Editing a minibinder against a bacterial DUF4258 protein

The target was a bacterial DUF4258 domain-containing protein.

Target sequence: MQLKTVMLKIQIDIHASERAAERGVSIEEIEDVIHTGHPVPAKQGRSAKSKVFDFNRERNGKFYKHKCVEVYYLIENNIIITVTVYAFYGTWEHQNEHSI

Starting minibinder: DEEEAELFARMFAELFPGVLFEADDDDDDDDAVLAEMRAGYMMMMRMIEEGGLSEEERERLRERAEEFYDFYLLLMENDELLAAFARARRR

Predicted starting complex, target first:
Amino acid sequence: MQLKTVMLKIQIDIHASERAAERGVSIEEIEDVIHTGHPVPAKQGRSAKSKVFDFNRERNGKFYKHKCVEVYYLIENNIIITVTVYAFYGTWEHQNEHSI
Amino acid sequence: DEEEAELFARMFAELFPGVLFEADDDDDDDDAVLAEMRAGYMMMMRMIEEGGLSEEERERLRERAEEFYDFYLLLMENDELLAAFARARRR
């Protein structure tokens, strides 16, 4: 007998949604991080996931190769509630001589 | 250990002169600082994985990533050090 897989709805707090948009993070990316991201430690009973995306574009006049998105959420009444979204944009600078 | 925190903050800035962390007043807690350090590590690992680096560059980057991961673990264990690192990063 096969039971239906339980899928939790994802709600995004309006403040979290506004912050994500300001930081260049789409709703689709938030959901992707929750489903496929790496678990990371979080305080205050929150859960967190982190994922690195290819970016290869400019933001604020500077080129960045990668974007790392971290999503903090709670689970209440079998609903995932996104409460905080961080974005980090990075690029690797090659150095000819020595350390990276 | 204020000196150690300043050293690692400088090392982070040197390796990631182009890291842009977008946050506001609501996001300056301990989780945000740890997240920044973690993101740097994860992006280094992504670069190692993608290729395009020489064998020598890859090995150097791996060694650096290991140093940062070790420091990240120390920050998780030591609230005083984490606070010092956060202060050094914001300068």

Every structure and binding outcome here was computed, and none was measured in the lab.

Round 1 grafted E50R, E57A, R60L and M76F onto the starting binder, loosening its predicted grip. The binder's E50 had formed a salt bridge with target K65 and a hydrogen bond with H66. Arginine traded both for a bridge to target D54. That may have been a poor exchange, though three other edits shared the result.

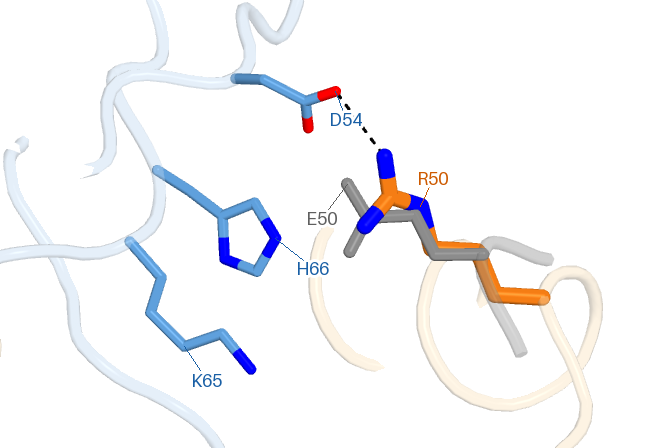
E50R beside target D54, K65 and H66, with the old side chain gray, the new one orange and target residues blue. Only one of the repeated predictions is pictured each time, with dashes for its possible hydrogen bonds; a bond that most other predictions lack is treated as absent in the text.

Round 2 combined L20H, D30P, R38S and M43L, giving what was predicted to be about as good a binder as the best design so far. Serine gave up the salt bridge to target E70 but kept a hydrogen bond there, while leucine lay against target V52, F88 and W92. Gains and losses may have cancelled, and the starting design stayed.

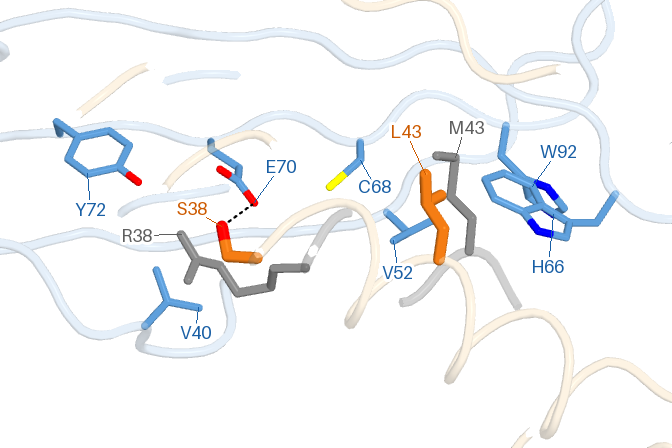
M43L and R38S near target V40, V52, H66, E70 and W92.

In round 3, the predicted effect of A39G was weaker binding. The alanine, in the binder's second helix, had nestled against target C68 and F88. Glycine lost both contacts and made a backbone hydrogen bond to target E70. Removing the methyl group plausibly left a gap and made the helix less stable.

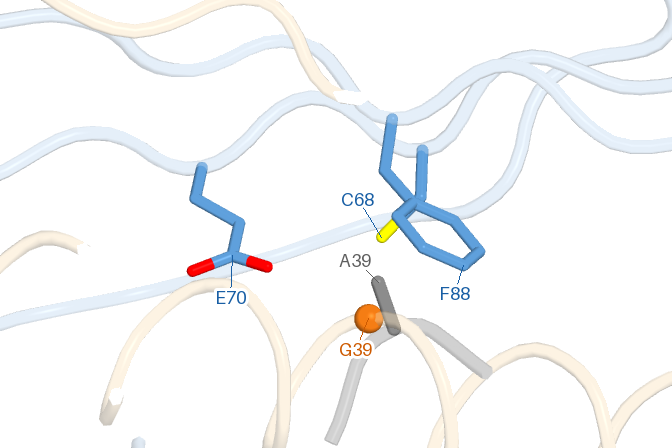
A39G with target C68, E70 and F88.

With F21D, E22Q, A35N and R46H in round 4, the modelled interaction was undermined. The binder's F21, in a loop, had rested on target Y86 and F88, and aspartate found no lasting partner. Its neighbor at 22 lost the salt bridge to target R59, and binder L20 lost its backbone pairing with target Y89, suggesting the loop had loosened.

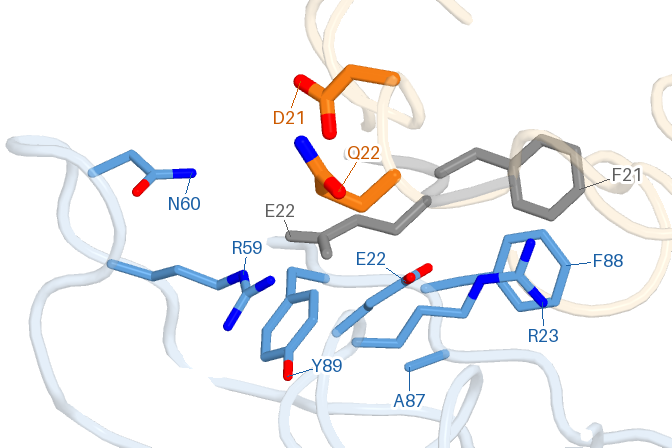
E22Q and F21D near target R23, R59, A87, F88 and Y89.

Round 5 added E50K alone, which slackened the predicted hold. Lysine, near the end of the second helix, made no consistent contact in place of glutamate's links to target K65 and H66. As in round 1, keeping those links seemed to matter more than relieving the repulsion from target D54.

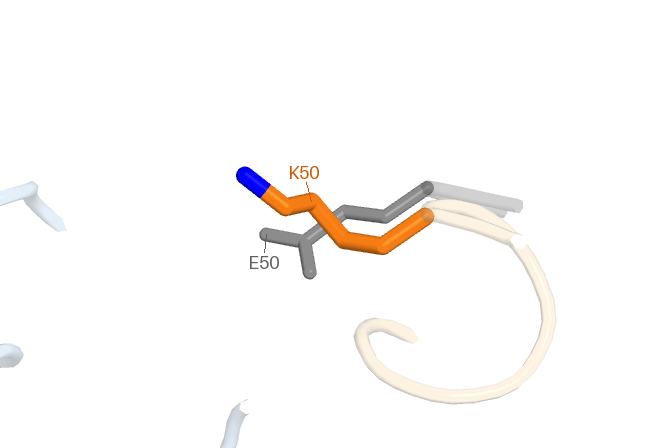
E50K, with the old binder laid onto the new pose and no target residue close enough to draw.

Against the best design so far, round 6's E36D variant was predicted to be a far weaker binder. The glutamate had leaned on target F88, and with aspartate the complex could not be placed reliably. A shorter side chain may bring charge too near the ring, and aspartate suits helices less well, but one lost contact hardly explains so large a drop.

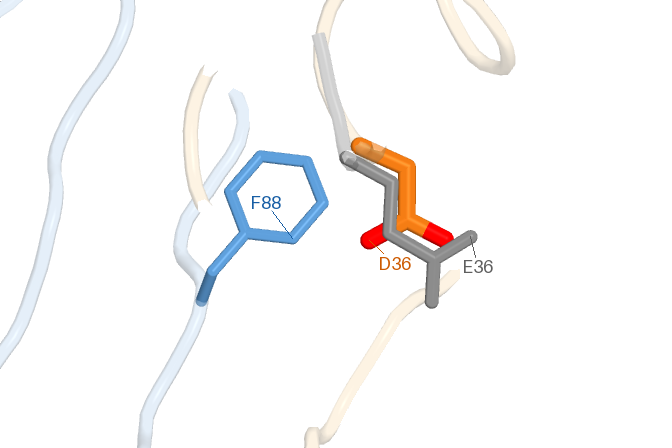
E36D beside target F88.

The expected effect of A32I in round 7 was weaker binding. Alanine had sat against target Y86, yet the larger isoleucine held no stable contact, and binder M42 slipped off target V52. A branched side chain was perhaps too bulky for this spot.

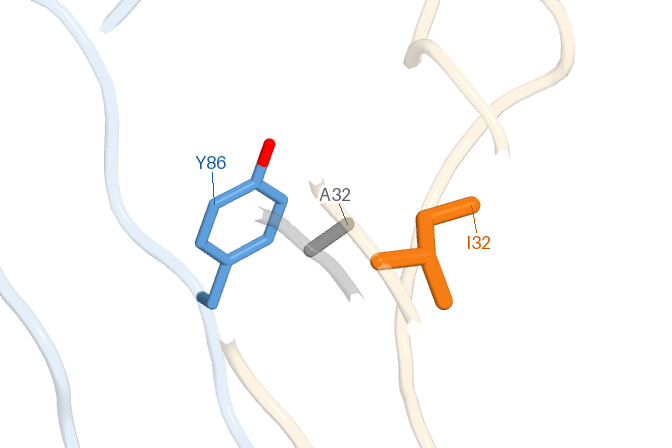
A32I beside target Y86.

Under round 8's V19E, F21V, M43E and Y72F, the predicted interaction was badly undermined. No trustworthy arrangement emerged. The binder's M43 had fitted among target V52, H66, C68 and G90, where burying a charge would be costly. Shrinking the binder's F21 could also have contributed.

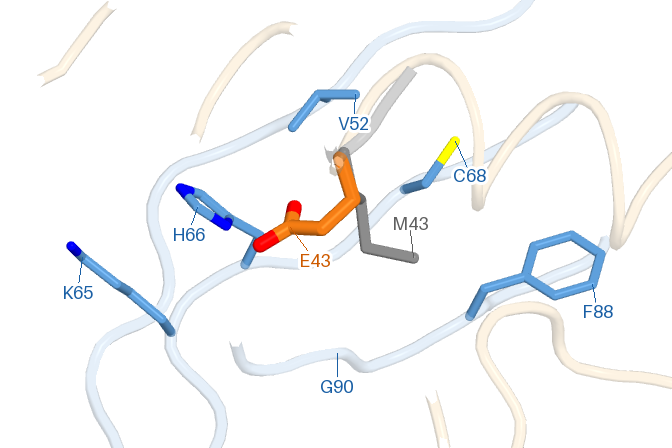
M43E laid onto the earlier design's pose, near target V52, H66, C68 and G90.

Round 9 introduced E22Q by itself, and the computed grip loosened. Glutamine kept this loop position's backbone hydrogen bonds to target R23 and A87, but the salt bridge with target R59 became a neutral hydrogen bond. Since the shape barely changed, the charge was probably what counted.

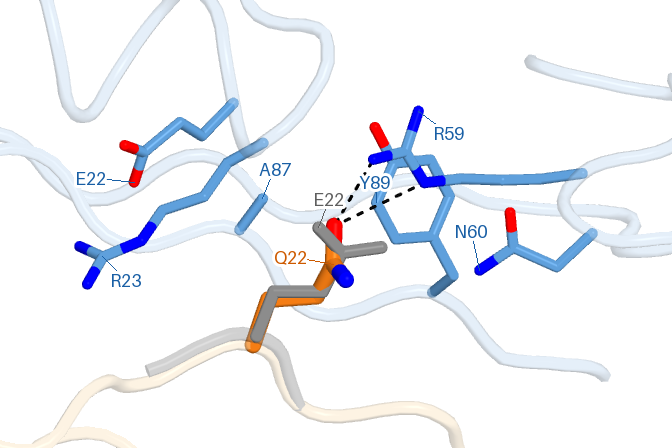
E22Q with target R23, R59 and A87.

Round 10's variant, with D29L, R46E, L61Y and R64L, was modelled as a weaker binder than the best design so far. The binder's R46 had bridged to target D54, hydrogen-bonded to the V52 backbone and lain along V52 and H66. Glutamate kept only the packing against V52 and put a negative charge near D54, making it a plausible but unproven culprit.

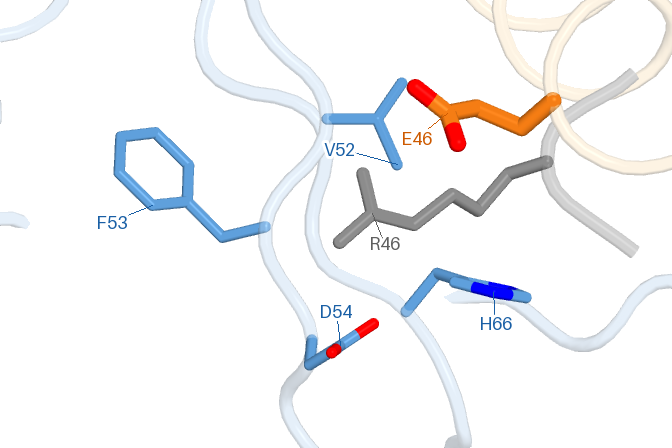
R46E near target V52, D54 and H66.

For D26E, D30S, R46N and M47N in round 11, the computed result was weaker binding. The binder's R46 contacts vanished, as did M47's packing against target K65, H66 and W92. The binder shifted, and its loop lost salt bridges to target R19 and R23. Two short asparagines apparently could not replace the long side chains.

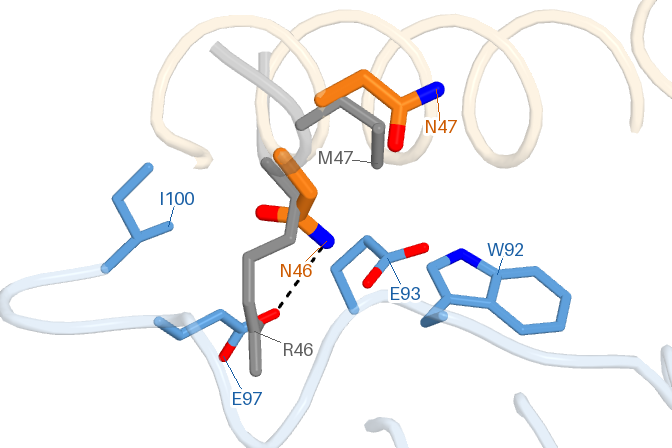
R46N and M47N near target W92 and E93, with the old binder laid onto the new pose.

Through D31L, E36K, R38Q and R60Q in round 12, the modelled interaction was weakened. Leucine still touched target K43 but lost the hydrogen bond to its backbone and the salt bridge to target R46. Glutamine at 38 dropped the bonds to target E70 and Y72. Lysine at 36 stayed against target F88, hinting that length mattered more than charge there.

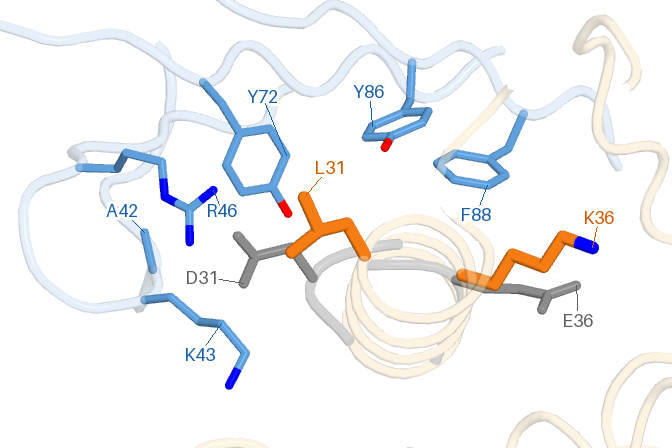
D31L and E36K near target K43, R46, Y72 and F88.

Round 13 put M43K into the binder, sharply loosening its predicted grip. Methionine's fit against target V52, H66, C68 and G90 gave way to no dependable docking at all. Together with round 8, this suggested that the site tolerates charge of either sign poorly.

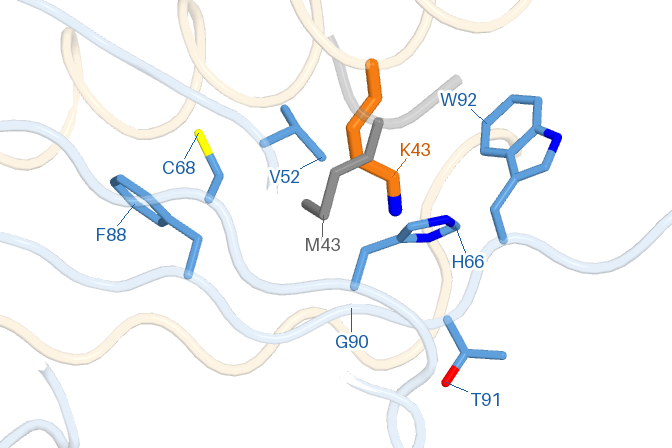
M43K among target V52, H66, C68, F88 and G90.

Compared with the best design so far, round 14's variant with F8Y, D26M, D30P and L82I was expected to be the stronger binder. At the start of the second helix, proline rested against target K43, replacing a salt bridge. Next door, binder D29 gained a salt bridge to target R46 and a hydrogen bond to Y86. Proline may have steadied this turn, but it brought no net gain in round 2, and no edit was tested alone. All four were carried forward.

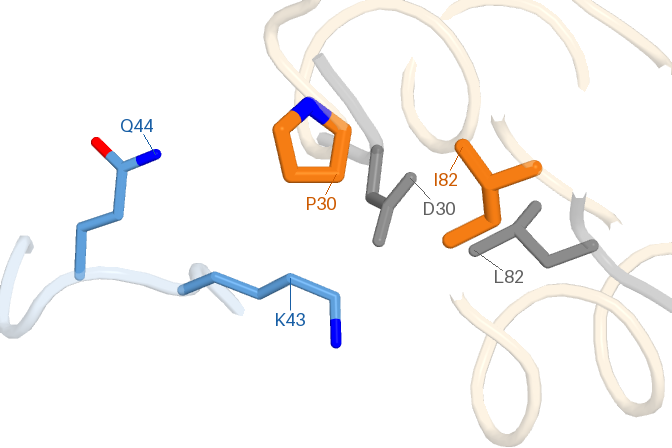
D30P and L82I near target K43 and Q44.

In round 15, the predicted effect of M43L was stronger binding. In the updated design, methionine touched target H66, F88 and G90. Leucine kept H66 and F88 and added K67 and C68, while binder M47 took up G90. A compact, helix-friendly hydrophobic side chain seemed to fill this site better, although round 2's mixture had shown no overall benefit. The edit was kept.

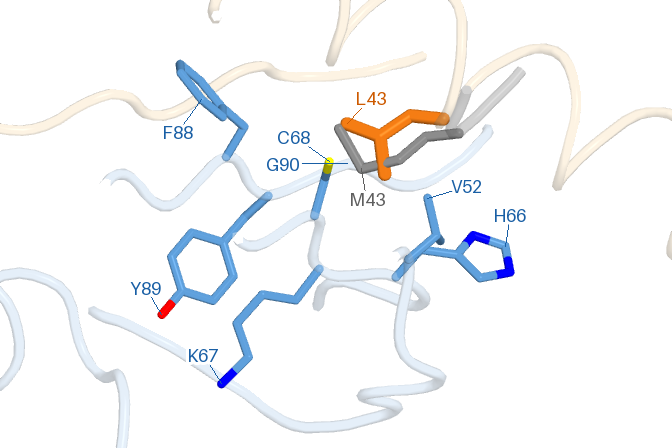
M43L among target H66, K67, C68, F88 and G90.

With P17E, V19I, L20H and Y72L in round 16, the predicted interaction was severely undermined. All four original residues had only grazed the target. Isoleucine and histidine actually gained contacts, with target W92 and Y64 respectively, while binder L43 lost target K67 and F88. These changes do not readily explain the size of the decline.

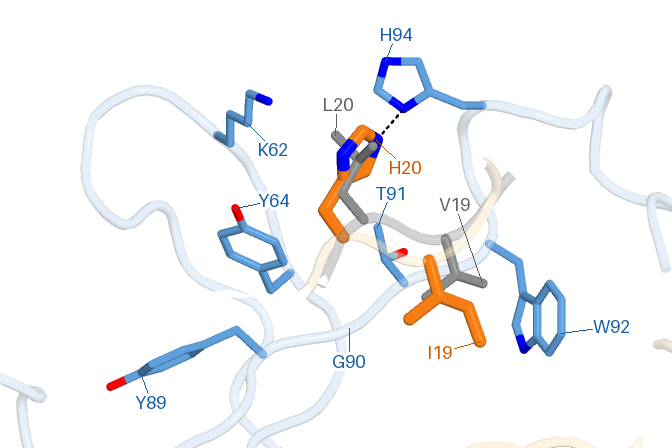
L20H and V19I near target Y64, Y89 and W92.

The best design overall came from round 15. It carried F8Y, D26M, D30P, M43L and L82I, and was predicted to bind far better than the start, with a confidently modelled interface.

Final sequence: DEEEAELYARMFAELFPGVLFEADDMDDDPDAVLAEMRAGYMLMMRMIEEGGLSEEERERLRERAEEFYDFYLLLMENDELIAAFARARRR

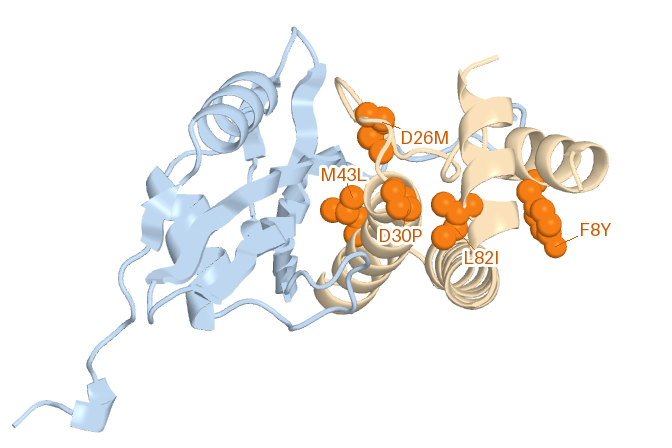
The final complex, with the target pale blue, the binder pale orange and the changed side chains as orange spheres.

The predictions favored a binder whose second helix lay closely against the target's strands, around V52, H66, C68, Y86 and F88. That meant alanine at binder positions 32 and 39, a long side chain at 36, and an uncharged hydrophobic one at 43, preferably leucine. Binder M42 covered target V52, and M47 met target W92.

Around that core, they favored matched charges: binder E22 for target R59, E50 for target K65 and H66, and acidic residues at 25, 27, 29 and 31 for target R19, R23 and R46. Binder R46 paired with target D54, though it was only ever changed alongside other edits. Binder R38 paired with target E70 but seemed more replaceable.

The substitutions to avoid, going by the predictions, were a charge at 43 and aspartate at 36 above all, followed by glycine at 39, isoleucine at 32, loss of the charge at 22 and a positive charge at 50.